# Interface changes in a minibinder against a Rhizoctonia solani protein

A leucine on one β-strand of the target offers the binder both its backbone for pairing and its side chain for packing. The target is an NAD(P)-binding domain-containing protein from Rhizoctonia solani AG-1, met here by a 75-residue minibinder. All structures and effects on binding are computed, and none is measured.

Target sequence: MSATKCFIIGATGYLGGTILSELKRSYPDDTFTALARKDEDIQALEKIGVKGIKGTFLDTEKIEHESREADVVINATDADDMGLAKAIIKGLKSKKGRGILIQTRPVFSFFALYALD

Starting binder: MAKIEPKKIKLSDGRVIDVDRAEIGDDAIYSIKTEYGEFILIQFDNGEVDERTFRIFAEVAEIVNEEYAKLLEKQ

Folding the sequences together gives this model.
Amino acid sequence: MSATKCFIIGATGYLGGTILSELKRSYPDDTFTALARKDEDIQALEKIGVKGIKGTFLDTEKIEHESREADVVINATDADDMGLAKAIIKGLKSKKGRGILIQTRPVFSFFALYALD
Amino acid sequence: MAKIEPKKIKLSDGRVIDVDRAEIGDDAIYSIKTEYGEFILIQFDNGEVDERTFRIFAEVAEIVNEEYAKLLEKQ
Repeated sequence: MSATKCFIIGATGYLGGTILSELKRSYPDDTFTALARKDEDIQALEKIGVKGIKGTFLDTEKIEHESREADVVINATDADDMGLAKAIIKGLKSKKGRGILIQTRPVFSFFALYALD
Repeated sequence: MAKIEPKKIKLSDGRVIDVDRAEIGDDAIYSIKTEYGEFILIQFDNGEVDERTFRIFAEVAEIVNEEYAKLLEKQ
């Protein structure tokens, strides 16, 4: 079993930061990429070996790209945003069955993408 | 709507993760319900979820559930 590539959204929030810290401890050989808005947060992430992607939920092209590159996307935000959901899913579906989403809150925007019909 | 079925994911070390599983088209949705939350894993396009990913899923659920418990006790 090779190392897992994880992309975490919301890593600078309370829950997201705790998830990142605990998963790094549990899986030291895995790689972690995190979205963060501020340069200070990017620098702090890089200092602990986490690749920082500077951006917000509006940077949907960055989010799609990082979701495509990851084995697992962990959405640790409480944001109920259709654009964010679409970007994650588009990236993960381009992996042809190799992508996984872990969602810490079952927000409406993800259900809307599956329950529209 | 998707039909929800309970499932037990048995790991190689004997640990069992209890989930609910539903299929929607070619995707599968797994959920872990805890005392304080519900956590979702989505596997896309008839893919497979390997044991390592189920471990990560279970650990995320445990971490967040424990943090929710702490927050409620401080309130």

The binder's fourth strand pairs with that leucine, target Leu101, and with target Gln103, while its helix lies along the target helix spanning Tyr14 to Ser26. Each variant changes the working design, meaning the best binder so far.

## The helix and the loop before it

D50Y+E59L replaces binder Asp50, which touches target Met1, and binder Glu59, which contacts target Leu23 and hydrogen-bonds to Ser26. Were the binder to adopt both, the predicted result would be weaker binding. Tyr50 finds no stable partner, and Leu59 keeps only target Leu23. Either lost contact could contribute.

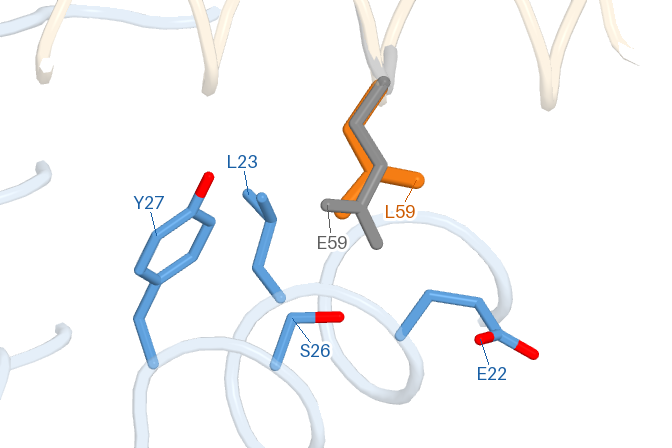
E59L near target Glu22, Leu23, Ser26 and Tyr27, with the old side chain gray, the new orange and target residues blue. Only one of the repeated predictions is pictured each time, with dashes for its possible hydrogen bonds; the discussion ignores those that don't recur across predictions.

F44L+E67P alters binder Phe44, nestled against target Ile89, Leu92, Lys93 and Leu101, and binder Glu67, against target Tyr14, Leu15 and Thr18. The pair seems to diminish predicted affinity greatly. Leu44 retains part of its patch, whereas Pro67 disengages. Proline lacks a backbone hydrogen-bond donor and may disturb the helix.

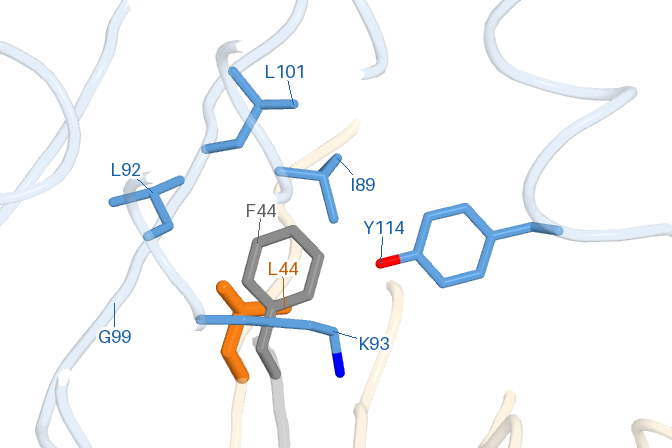
F44L near target Ile89, Leu92, Lys93 and Leu101.

D27N+R52N+E59K changes binder Asp27 and Arg52, salt-bridged to target Lys93 and Asp30 respectively, along with binder Glu59. Its modelled binding is probably indistinguishable from the working design's, and it is not kept. Both bridges disappear, but Asn52 bonds to the target Ser2 backbone and Lys59 meets target Leu23 and Tyr27, perhaps compensating.

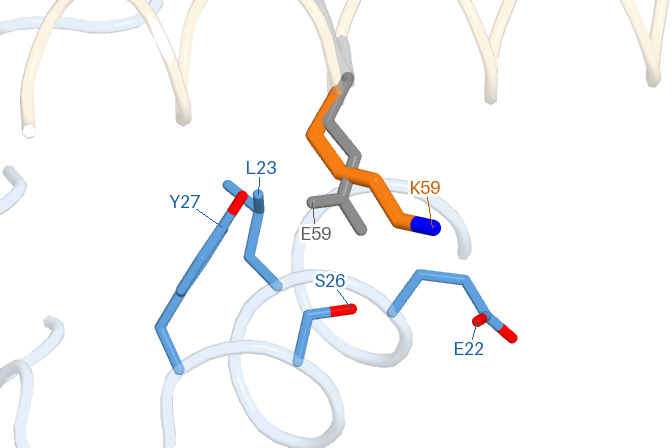
E59K near target Leu23, Ser26 and Tyr27.

I42N+D45S+F57A replaces binder Ile42 (against target Leu101 and Tyr114), Asp45 (bridging to target Lys93) and Phe57 (against target Ile102). In this variant, predicted recognition is far poorer. Asn42 preserves backbone pairing, but its side chain moves to target Phe110, and Ser45 loses the bridge. Ala57 still reaches target Ile102. Reduced hydrophobic burial is a plausible cause.

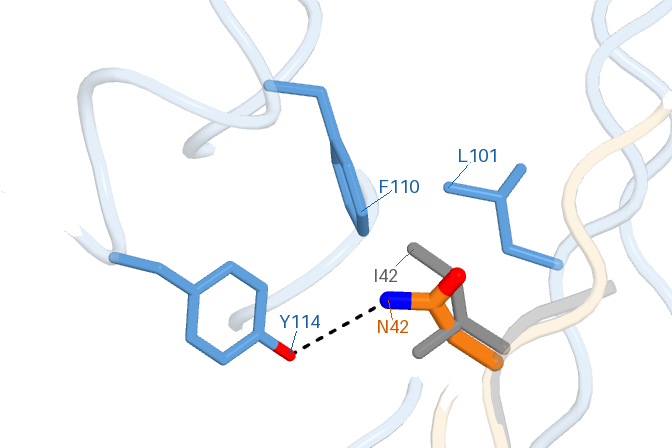
I42N near target Leu101, Phe110 and Tyr114.

## The far end of the helix

E67D+L71I changes two binder residues resting on target Tyr14, with Glu67 also hydrogen-bonding to it. Were the binder to take these on, a large loss of binding would be expected. The shorter Asp67 bonds to target Thr18 and leaves Leu15, while binder Ile71 only grazes target Tyr14, suggesting poorer coverage of this largely nonpolar patch.

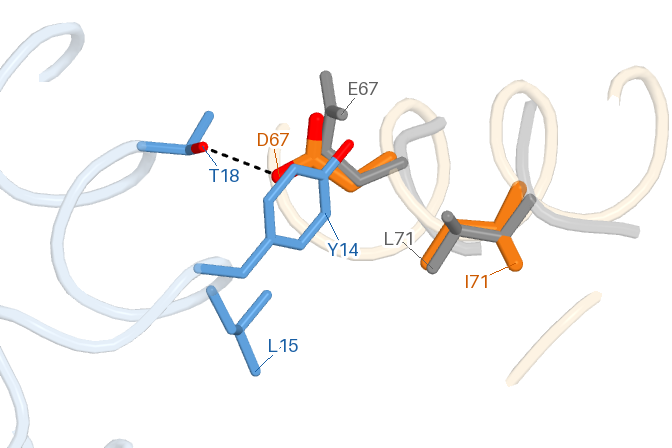
E67D+L71I near target Tyr14, Leu15 and Thr18.

E67I+Y68R replaces the same glutamate and binder Tyr68, which touches target Leu15 and hydrogen-bonds to Arg105. The pair seems to enhance computed affinity and becomes the working design. Ile67 covers target Tyr14, Leu15 and Thr18, and Arg68 bonds to the target Thr104 backbone despite the like charge of nearby Arg105. Nonpolar packing, the new bond or both may be responsible.

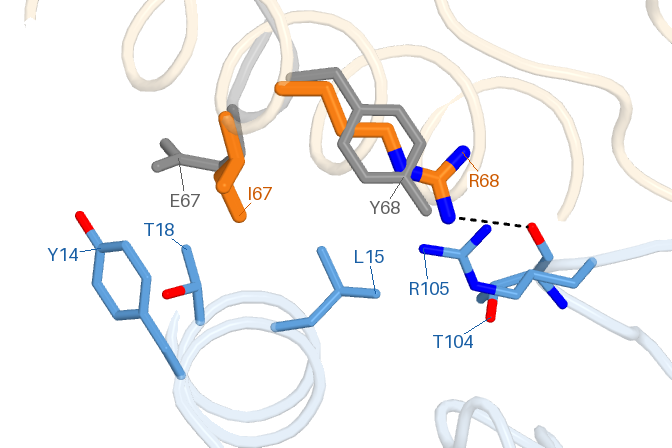
E67I+Y68R near target Tyr14, Leu15, Thr18, Thr104 and Arg105.

## The paired strand and neighbouring helix

Q43D+E59K changes binder Gln43, against target Ile100, and binder Glu59, still bonded to target Ser26. It is predicted to bind more loosely than the working design. Packing at both positions persists, but the Ser26 bond and the bridge from binder Asp45 to target Lys93 vanish. Since E59K also appears in a neutral variant, the cause is uncertain.

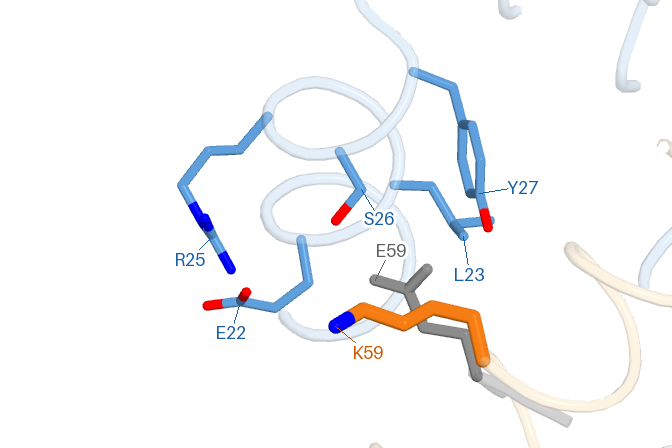
E59K near target Glu22, Leu23, Arg25 and Ser26.

L41I+R55I+I56L alters binder Leu41 (on target Ile100 and Ile102), Arg55 (grazing target Tyr27) and Ile56 (on target Leu23 and Tyr27). Modelled recognition is much poorer in this variant. Ile41 makes only marginal contact, and Leu56 trades target Tyr27 for Val72 and Ile102. Shape apparently matters even between isomeric side chains.

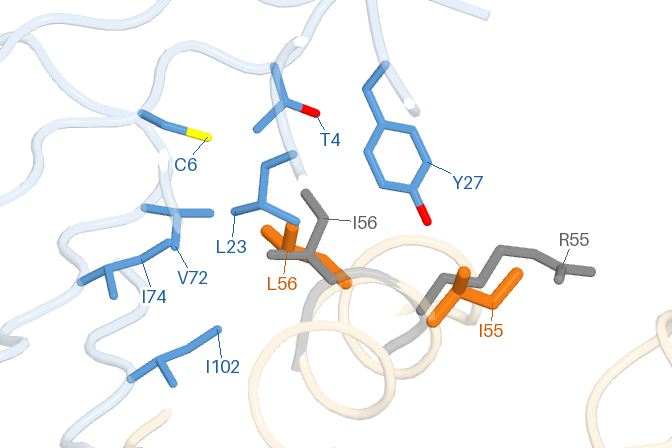
R55I+I56L near target Leu23, Tyr27, Val72 and Ile102.

I40E+Q43D+R52K changes binder Ile40 (paired with target Gln103 and touching Pro106), Gln43 (on target Ile100) and Arg52 (contacting target Tyr27 and Asp30). Adopting all three would improve predicted binding, so they are carried forward. Those contacts survive, while Glu40 adds a hydrogen bond to target Gln103 and Lys52 one to target Thr4. Binder Asp50 and Thr53 also engage target Arg98. The added polar contacts may jointly explain the gain.

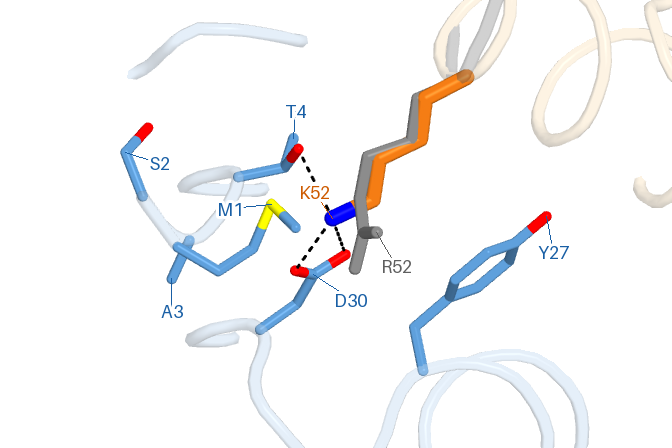
R52K near target Thr4, Tyr27 and Asp30.

I42G+V49W replaces binder Ile42, on target Leu101, and binder Val49, which brushes target Ile100. The pair seems to cut computed affinity sharply. Gly42 keeps the backbone bond without side-chain packing, and Trp49 only skims target Arg98. Glycine's flexibility may also loosen the strand.

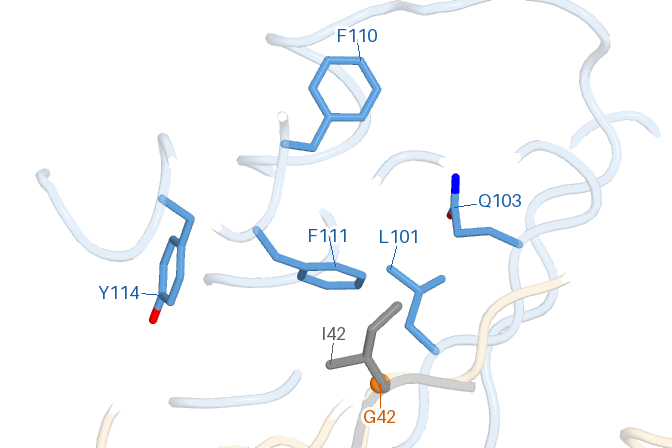
I42G near target Leu101, Gln103, Phe110 and Tyr114.

E40F+F44D removes binder Glu40's side-chain bond to target Gln103 and binder Phe44's ring from the patch around target Leu92. It is flagged by prediction as probably far looser than the working design. Phe40 packs broadly, and Asp44 bridges to target Lys93 but abandons Ile89, Leu92 and Leu101. A carboxylate likely suits that hydrophobic patch poorly.

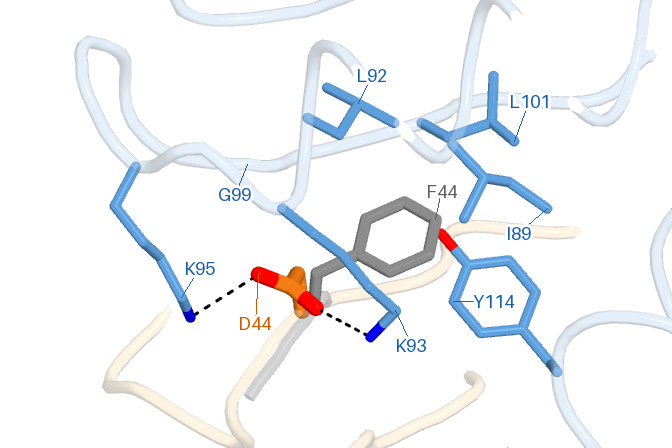
F44D near target Ile89, Leu92, Lys93 and Leu101.

D50W+I63N changes binder Asp50, bridged to target Arg98, and binder Ile63, against target Thr18, Ile19 and Glu22. Here, predicted recognition is far poorer. Trp50 has no lasting contact, and Asn63 retains only target Glu22. Both the missing bridge and the reduced packing between helices may count.

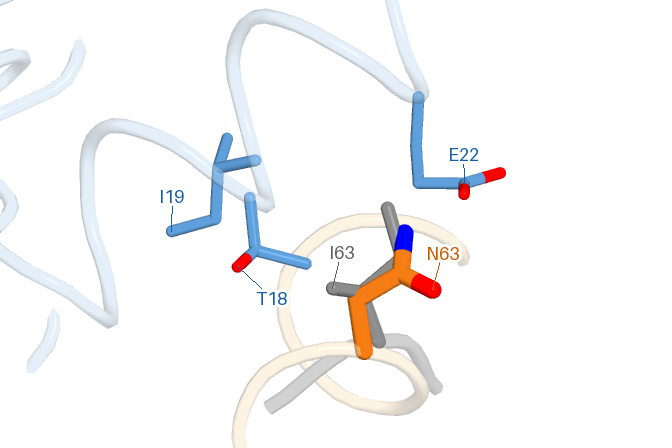
I63N near target Thr18, Ile19 and Glu22.

I42V+V49I+E59S alters the binder residues beside target Leu101, Ile100 and Ser26, respectively. Were the binder to accept them, binding would be expected to weaken. Val42 stays backbone-paired but packs against target Tyr114 instead of Leu101. Ile49 makes no steady contact, and Ser59 bonds to target Tyr27. Valine may be too short for this site.

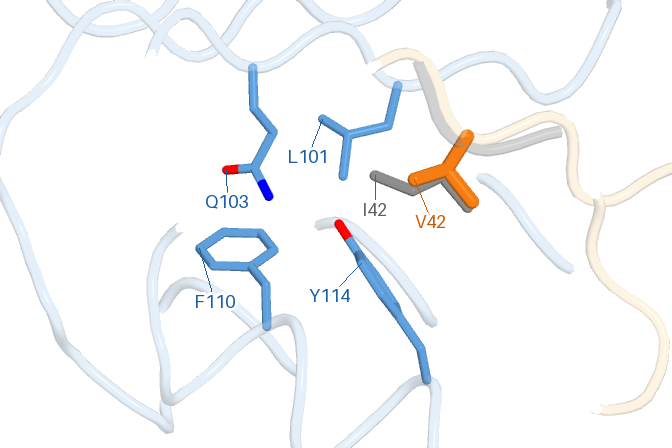
I42V near target Leu101, Gln103 and Tyr114.

## The sheet face and adjoining hydrophobic surfaces

I24Y+I42N+D43Y replaces binder residues lying on target Tyr114, Leu101 and Ile100, respectively. The set seems to diminish modelled affinity severely. Both tyrosines retain the earlier partners, but Asn42 again turns to target Phe110. Lost packing against target Leu101 accompanies every change at binder position 42, making it a likely contributor, though no variant isolates it.

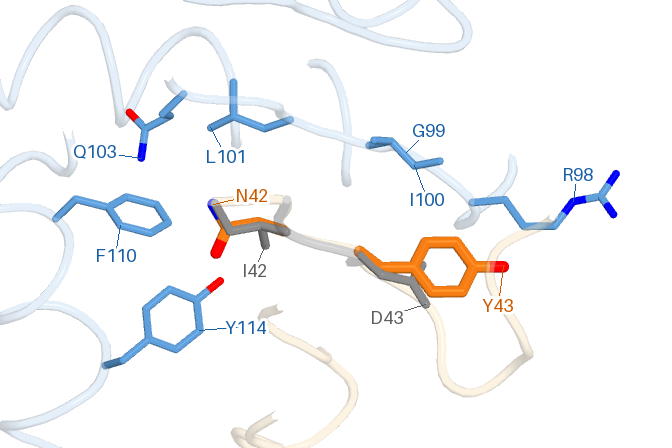
I42N+D43Y near target Arg98, Ile100, Leu101 and Phe110.

D27V+E40Q+K52H changes binder Asp27 (bonded to target Lys93 and Tyr114), Glu40 (to target Gln103) and Lys52 (to target Thr4 and Asp30). Predicted binding is probably indistinguishable from that of the working design, which stays. Val27 still touches target Tyr114, Gln40 keeps backbone pairing, and His52 hydrogen-bonds to target Asp30. These three charges therefore look dispensable.

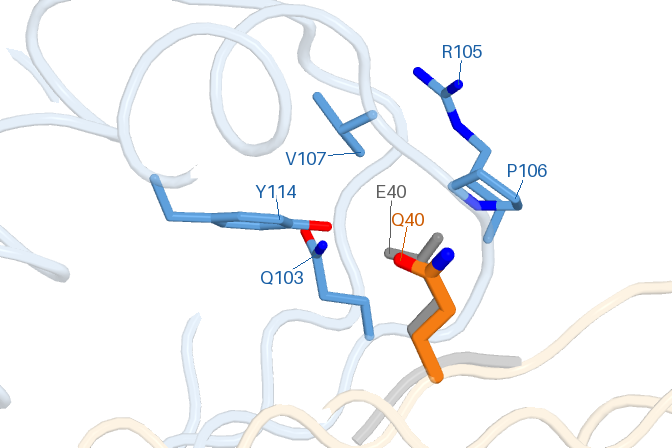
E40Q near target Gln103, Arg105 and Pro106.

F39Y+F44I alters binder Phe39, on target Thr104, and binder Phe44, in the patch around target Leu92. In this variant, computed recognition improves, and both changes are kept. Tyr39 holds the same contact. Ile44 touches target Leu92, Lys93 and Gly99, and binder Asp45 regains its bridge to target Lys93. Leucine at position 44 makes similar contacts, so these alone do not explain the gain.

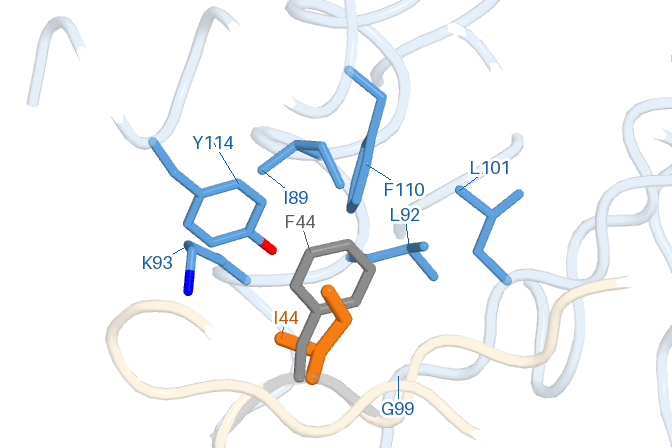
F44I near target Leu92, Lys93 and Gly99.

E40T+V60Y replaces binder Glu40, paired with target Gln103, and binder Val60, against target Ile19 and Ile102. Were the binder to take on both, a large loss of binding would be predicted. The binder shifts: Tyr60 reaches target Cys6 and Asp30, and Thr40 displaces binder Ile42 as the backbone partner of target Leu101. The bulky ring may force this altered pairing.

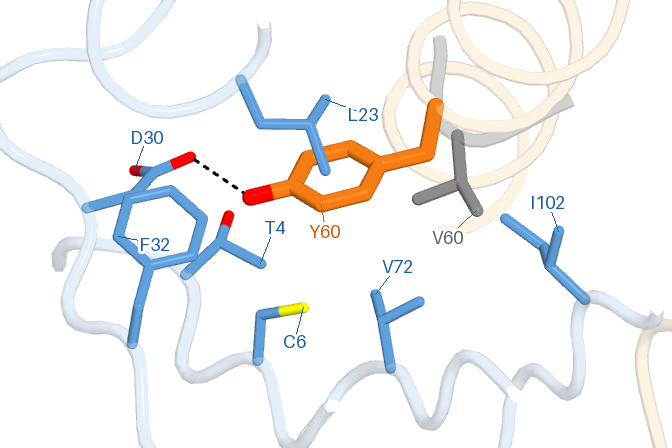
V60Y near target Cys6, Leu23, Asp30 and Ile102, with the old binder overlaid on the new pose.

## The whole interface

The best design carries F39Y+I40E+Q43D+F44I+R52K+E67I+Y68R. It is predicted to bind far better than the starting binder, with a confidently modelled interface.

Final binder: MAKIEPKKIKLSDGRVIDVDRAEIGDDAIYSIKTEYGEYELIDIDNGEVDEKTFRIFAEVAEIVNEIRAKLLEKQ

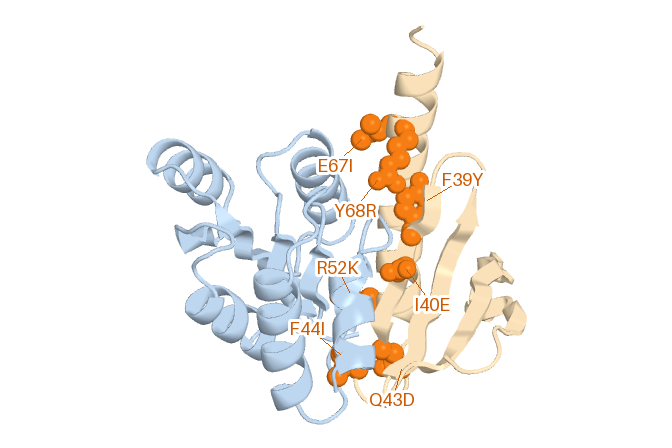
The final complex, with the target pale blue, the binder pale orange and side chains differing from the start as orange spheres.

The predictions favor a binder strand whose positions 40 and 42 pair with target Gln103 and Leu101, supported by hydrophobic binder residues Leu41, Ile42 and Ile44. They also favor a nonpolar binder helix face of Ile56, Phe57, Val60, Ile63, Val64 and Ile67. Hydrogen-bonding side chains suit binder positions 40, 52 and 68, while charge at 27, 40 and 52 appears optional.

Because changes always come in groups, individual liabilities are inferred. The predictions argue against small or polar residues at binder position 42, aspartate at 44, a bulky ring at 60, asparagine at 63, and proline or aspartate at 67.